Side-chain substitutions in a minibinder against flagellar protein FlgN

The target was the flagellar protein FlgN from a Rhodospirillaceae bacterium.

Target sequence: MTEPRLVIENFVDTMTQLMELLTAETNILNNNNYNELEPIQTRKLHLSKAYEDAQRKLQEQQNSLDCLNEDERQDLRDLYKKFRGVLSENMIVLRGSHDATERVIELVIDAVKKERGSQTQSIPAFKARPQGYKAYASA

Starting minibinder sequence: DNAWARAALRVLREARKRGESDETIIARLERVRDRFRRPVRRWRRRWQRIFGDDPSDIPRILGDDDRRR

All structures described here were computed models of the complex, and the binding outcomes were predicted from them rather than measured.

1. R33N/D65W was disfavored by the calculation, and the starting design remained the baseline. Binder Arg33, in helix 2, had rested against target Glu102 and Ile105, whereas binder Asp65, in a loop, had no consistent partner. The mutant could not be placed reliably on the target. Loss of the long arginine side chain was a plausible cause, although the tryptophan could not be excluded.

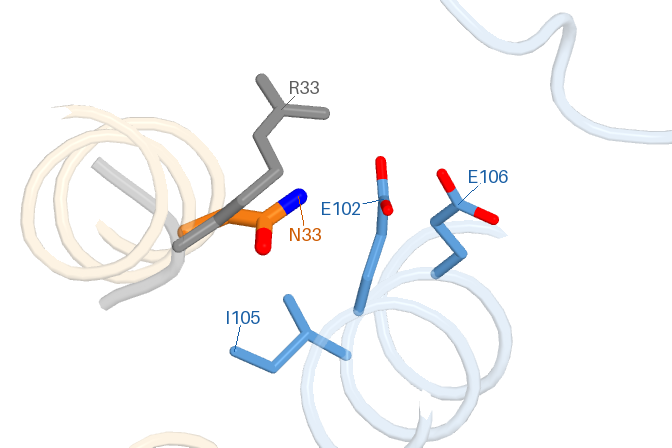
R33N beside target Glu102, Ile105 and Glu106, with the old side chain in gray, the new one in orange and target residues in blue. Only one of the repeated predictions is pictured each time, with dashes for its possible hydrogen bonds; only those that persist from model to model count as bonds in the text.

2. R16K/F51R left the modelled interaction about as strong as before and was not retained. In binder helix 1, lysine preserved the salt bridge to target Glu115. In helix 2, arginine exchanged the phenylalanine's packing against target Arg84 and Leu87 for a backbone hydrogen bond to Arg84. Gains and losses here and elsewhere may have cancelled.

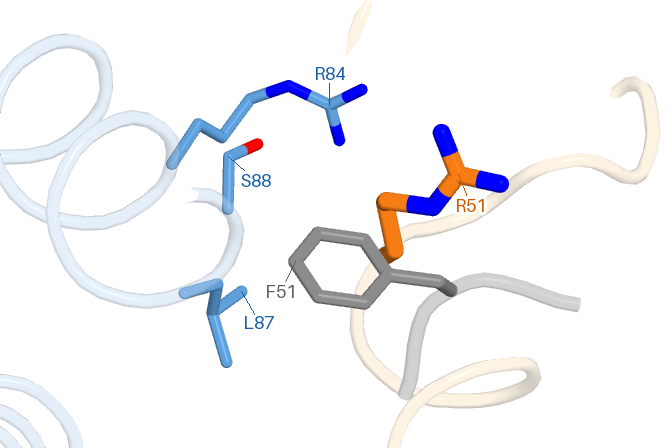
F51R with target Arg84, Leu87 and Ser88.

3. L12Y/F51Y was expected to enhance affinity and became the baseline. In binder helix 1, Tyr12 kept the leucine's contact with target Val112 and also reached Val108. Binder Tyr51 still lay against target Arg84 and Leu87, adding contact with Ser88 and a backbone hydrogen bond to Arg84. The larger side chains appeared to cover more of the target helices, but their contributions could not be separated.

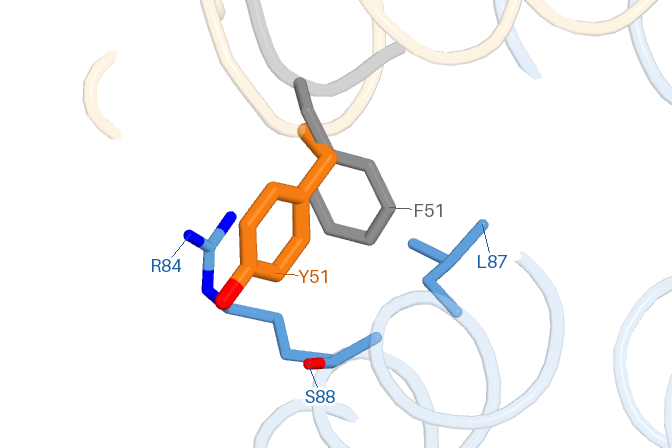
F51Y with target Arg84, Leu87 and Ser88.

4. D22P/Y51F/P55G made no appreciable difference to predicted binding, so the baseline stood. Binder Pro22 kept contact with target Val112, reached Arg116 and removed a negative charge near Glu115. Binder Phe51 lost the backbone hydrogen bond but nestled among target Tyr51, Phe83, Arg84 and Leu87, while Gly55 in the binder loop gave up a marginal contact with target Gln59. The binder also shifted on the target. In this combination, at least, its position 51 did not seem to need a hydroxyl.

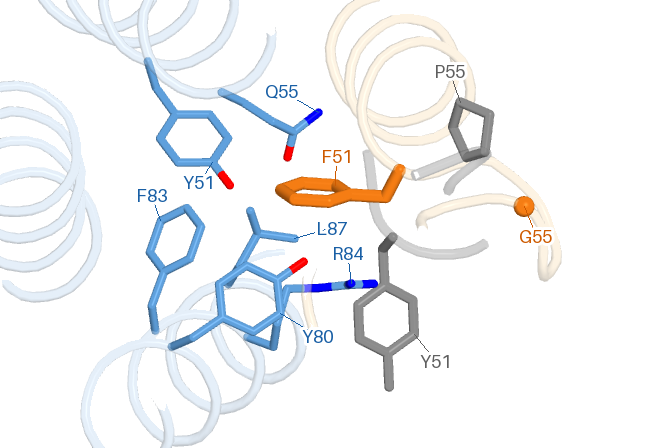
Y51F and P55G, with the old binder superimposed on the new pose, near target Tyr51, Gln55, Tyr80, Phe83, Arg84 and Leu87.

5. With R46Y/I61W the modelled interaction became weaker, and both substitutions were dropped. Binder Arg46, in helix 2, had formed a salt bridge with target Glu52; tyrosine instead hydrogen-bonded to Glu52 and the Ser48 backbone. In binder helix 3, Trp61 kept target Gln59 and Gln62 as neighbors but traded Leu65 for Leu58. Neutral hydrogen bonds may have been a poor replacement for the charge pair, or the bulky indole may have fitted less well.

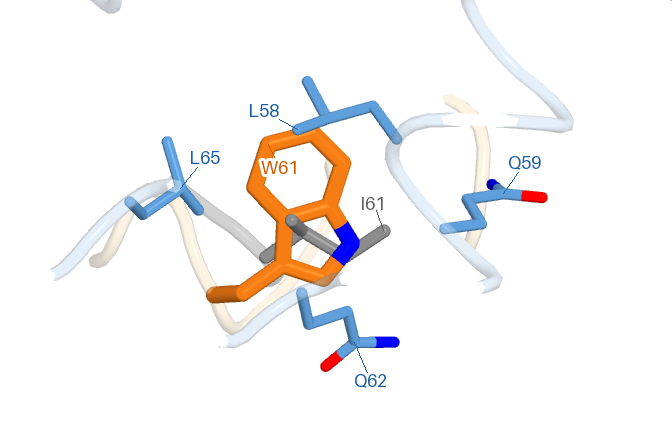
I61W with target Leu58, Gln59, Gln62 and Leu65.

6. The A5T/F36N mutant was expected to be a much stronger binder and was adopted as the baseline. In binder helix 1, Thr5 retained the alanine's backbone hydrogen bond to target Thr101 and its contact with Val104, and added a side-chain hydrogen bond to Thr101. In binder helix 2, Phe36 had leaned on that same threonine, whereas Asn36 only grazed target His98, Thr101 and Ile105. A small hydroxyl-bearing partner may have suited target Thr101 better than an aromatic ring, although neither substitution was tested alone.

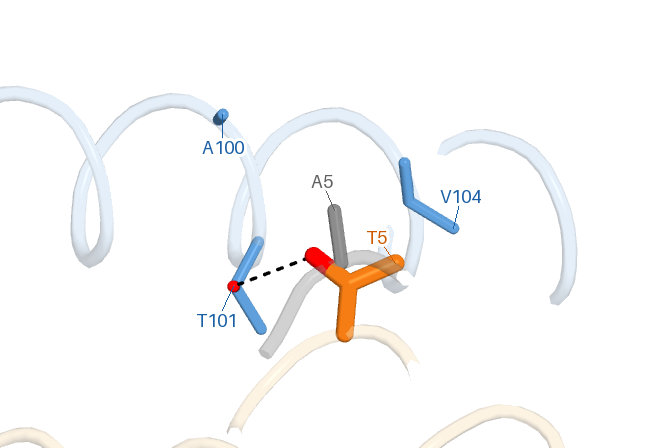
A5T with target Ala100, Thr101 and Val104.

7. R16K/D54Y was expected to reduce affinity sharply and was discarded. This time binder Lys16 failed to hold the salt bridge to target Glu115. In the binder loop, Tyr54 lost the aspartate's glancing contacts with target Tyr80 and Arg84, and the side-chain hydrogen bond from binder Thr5 to target Thr101 also disappeared. Because R16K had been tolerated in mutant 2, lysine as such was an insufficient explanation; D54Y or the changed background probably mattered.

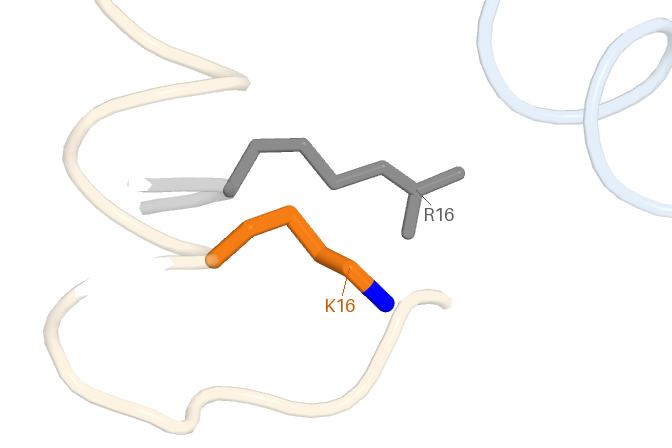
R16K, with the old binder superimposed on the new pose and no target residue near enough to draw.

8. The calculation strongly disfavored Y12F/D66E, leaving the baseline unchanged. Binder Phe12 touched target Val112 as well as the tyrosine's partner Val108, and binder loop position 66 had no lasting contact with either acidic side chain. Elsewhere, binder Arg6 lost a hydrogen bond to target Asn32, and binder Pro39 parted from target Gln41. These modest changes did not explain so large an effect.

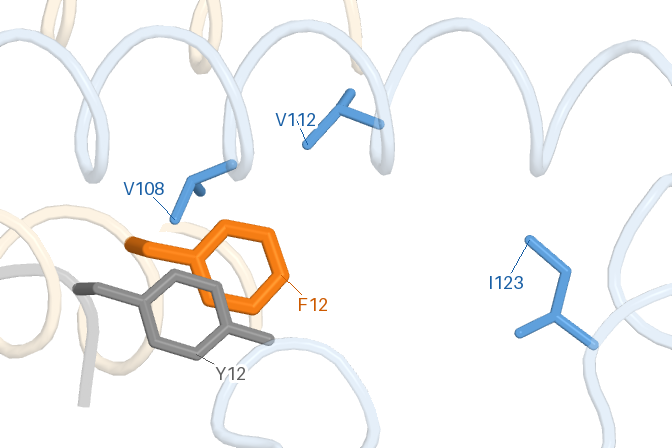
Y12F with target Val108, Val112 and Ile123.

9. E23K/V40I/P59I was expected to hurt binding considerably and was not kept. The isoleucines met the same target residues as their predecessors: Leu94 and His98 for binder position 40, and Tyr80 for position 59. Binder Lys23 lost the glutamate's faint contact with target Arg116. Charge reversal near an arginine, or crowding by the isoleucines, could have contributed, but the contacts gave no clear answer.

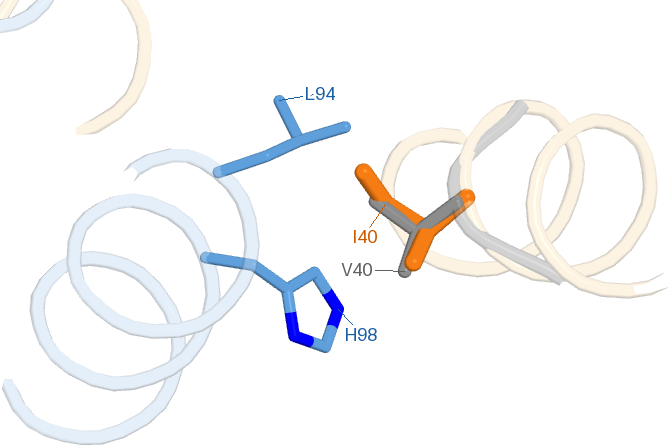
V40I with target Leu94 and His98.

10. R6W/P59R/I61A gave a far weaker modelled interaction and was set aside. Binder Trp6 lost the arginine's hydrogen bond and packing with target Asn32. In binder helix 3, Arg59 still met target Tyr80 but brought a positive charge against Arg84, while Ala61 only brushed target Gln62, Leu65 and Arg73, where isoleucine had packed against Gln59, Gln62 and Leu65. Lost polar contact, repulsion and poorer packing were all plausible costs.

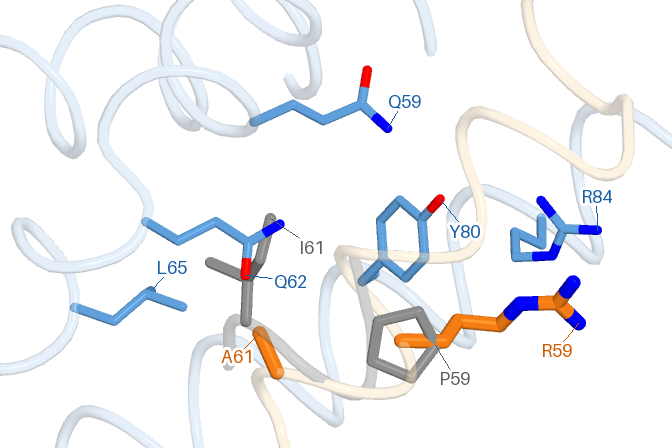
I61A and P59R with target Gln59, Gln62, Leu65, Tyr80 and Arg84.

11. A7N/R31E/I58F was favored by the calculation, and all three substitutions entered the baseline. In binder helix 1, Asn7 reached target Tyr34, which alanine had not engaged. In helix 3, Phe58 kept the isoleucine's contacts with target Phe11, Gln55 and Tyr80 and added target Leu58, suggesting that a ring filled this largely hydrophobic site more completely. Binder position 31 had no persistent partner before or after, so any contribution from it was presumably indirect.

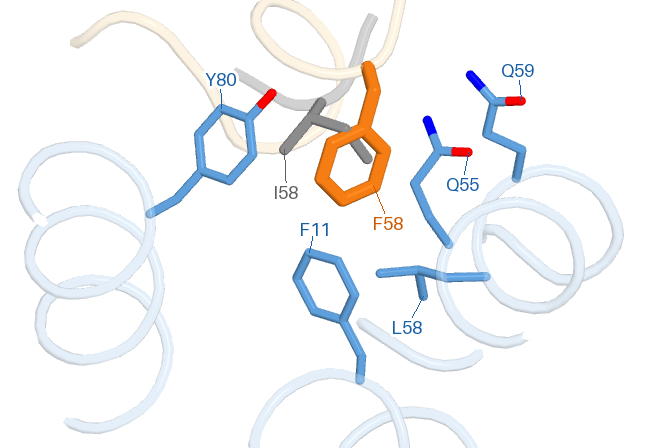
I58F with target Phe11, Gln55, Leu58, Gln59 and Tyr80.

12. The A3Y/W43V mutant was expected to be a much weaker binder and was not carried forward. Binder Ala3 had fitted against target Leu29, Asn32 and Tyr34, with backbone hydrogen bonds to Leu29 and Asn32. Binder Trp43, in helix 2, had spanned target Leu22, Lys44, Ser48 and Leu87 and hydrogen-bonded to Asn90. No dependable arrangement emerged for the mutant complex. Tyrosine may have been too large for its site, valine too small, or both.

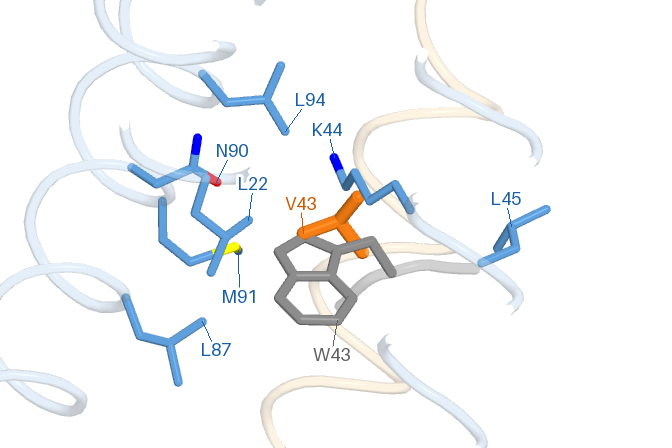
W43V with target Leu22, Lys44, Leu45, Leu87, Asn90, Met91 and Leu94.

13. W4F/P39I was expected neither to help nor to hurt, and the baseline was retained. Binder Phe4 occupied the same site as the tryptophan, among target Leu29, Tyr34, Leu37, Leu94, Ser97, His98 and Thr101. Binder Ile39, like the proline, rested on target Gln41. The preserved contacts suggested that either aromatic side chain could serve at position 4.

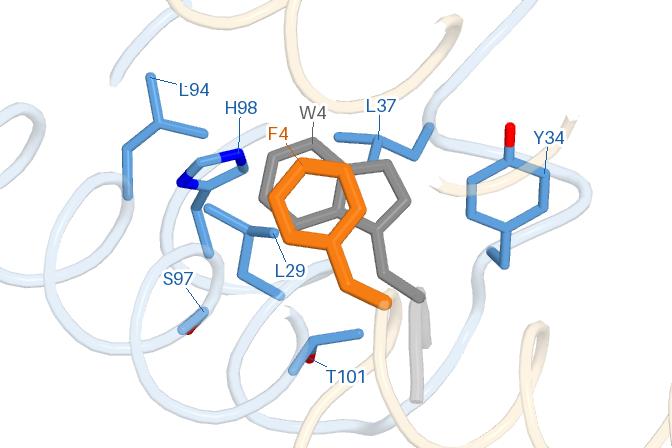
W4F with target Leu29, Tyr34, Leu37, Leu94, Ser97, His98 and Thr101.

14. For R6Y/S56L, a large reduction in affinity was expected, and neither substitution was kept. In the binder loop, Leu56 gained contacts that serine had lacked, with target Phe11, Gln55, Leu58 and Gln59. However, binder Tyr6 lost the arginine's contact with target Asn32, and binder Ala3 lost its packing and backbone hydrogen bond with target Leu29. Loosening around helix 1 may have outweighed the new packing, or the leucine may have competed with binder Phe58 for the same site.

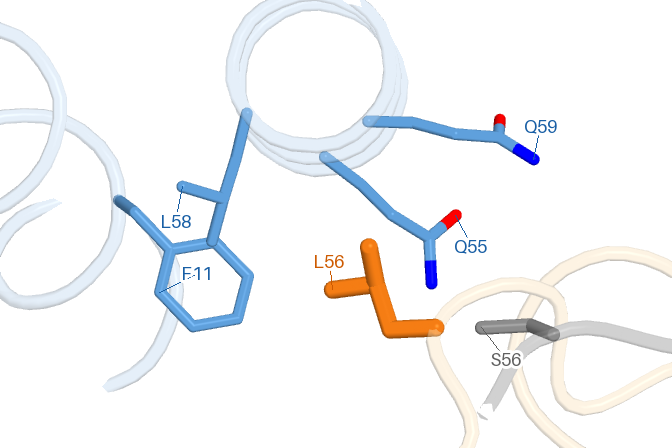
S56L, with the old binder superimposed on the new pose, near target Phe11, Gln55, Leu58 and Gln59.

15. N2L/W47F greatly weakened the modelled interaction, so the baseline was unchanged. Binder Asn2 had hydrogen-bonded to target Thr101 and the Ser97 backbone, whereas leucine found no stable partner. In binder helix 2, Phe47 kept contact with target Leu87 and Met91 and added Ser88, but lacked the indole NH to bond with the Leu87 backbone. The binder moved, and its Ala3 lost the backbone hydrogen bonds to target Leu29 and Asn32. Removing either polar anchor could have prompted the shift.

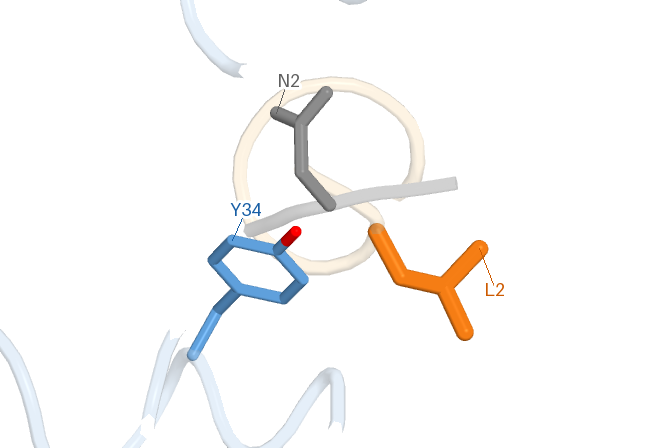
N2L, with the old binder superimposed on the new pose, near target Tyr34.

16. R28A/R35E/L62I left predicted affinity essentially unchanged and was not adopted. In binder helix 2, position 28 had no regular partner in either form, and Glu35 gave up only a slight contact with target Tyr34. Binder Ile62 preserved the leucine's packing against target Leu76 and Tyr80 without its backbone hydrogen bond to Arg77. Keeping the hydrophobic contact was apparently sufficient.

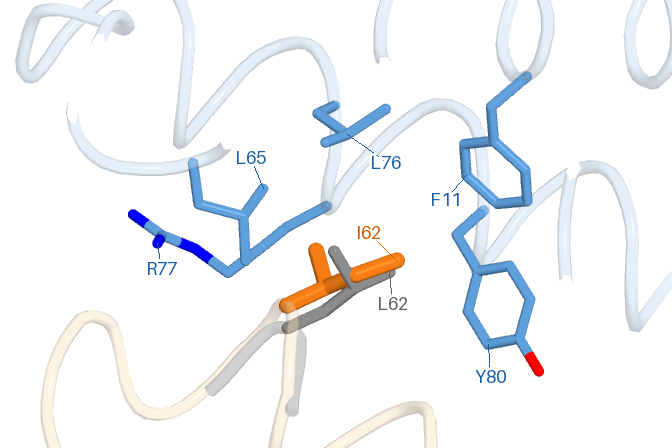
L62I with target Phe11, Leu65, Leu76, Arg77 and Tyr80.

The best design overall was mutant 11, which carried A5T/A7N/L12Y/R31E/F36N/F51Y/I58F. Its interface was modelled with confidence, and it was expected to be a much stronger binder than the starting design.

Final sequence: DNAWTRNALRVYREARKRGESDETIIARLEEVRDRNRRPVRRWRRRWQRIYGDDPSDFPRILGDDDRRR

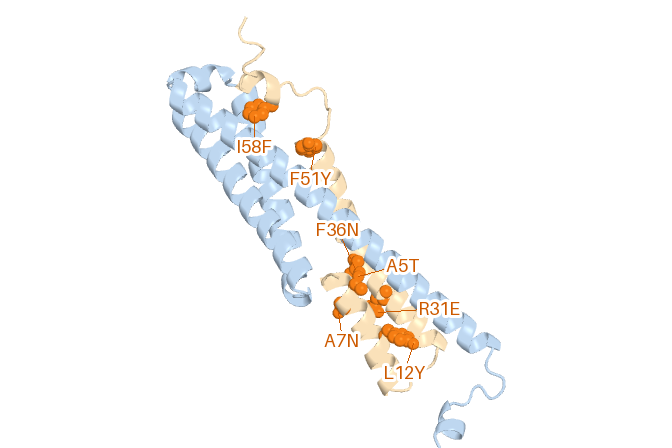
The whole final complex, with the target in pale blue, the binder in pale orange and side chains that differ from the start as orange spheres.

Taken together, the predictions favored a binder whose N-terminal residues fitted closely between target Leu29 and Thr101. This meant hydrogen-bonding side chains at binder positions 2 and 5, a small residue at 3, an aromatic ring at 4 and arginine at 6, accompanied by asparagines at 7 and 36. Further along, binder Tyr12, Ile26 and Leu29 covered the hydrophobic stretch of target Val108, Ile109 and Val112.

The favored design also placed tryptophans, able both to pack and to donate hydrogen bonds, at binder positions 43 and 47, aromatic rings at 51 and 58, and sizeable aliphatic side chains at 50, 61 and 62. Binder arginines at 16, 33, 37 and 46 paired with target Glu115, Glu106, Glu102 and Glu52, respectively. The calculations disfavored mutants with bulky aromatics at binder positions 3 or 6, smaller residues at 33, 43 or 61, positive charges near target Arg84 or Arg116, or polar groups removed from binder positions 2, 12 or 47. Because substitutions were always made in combination, each of these positional preferences remained an inference.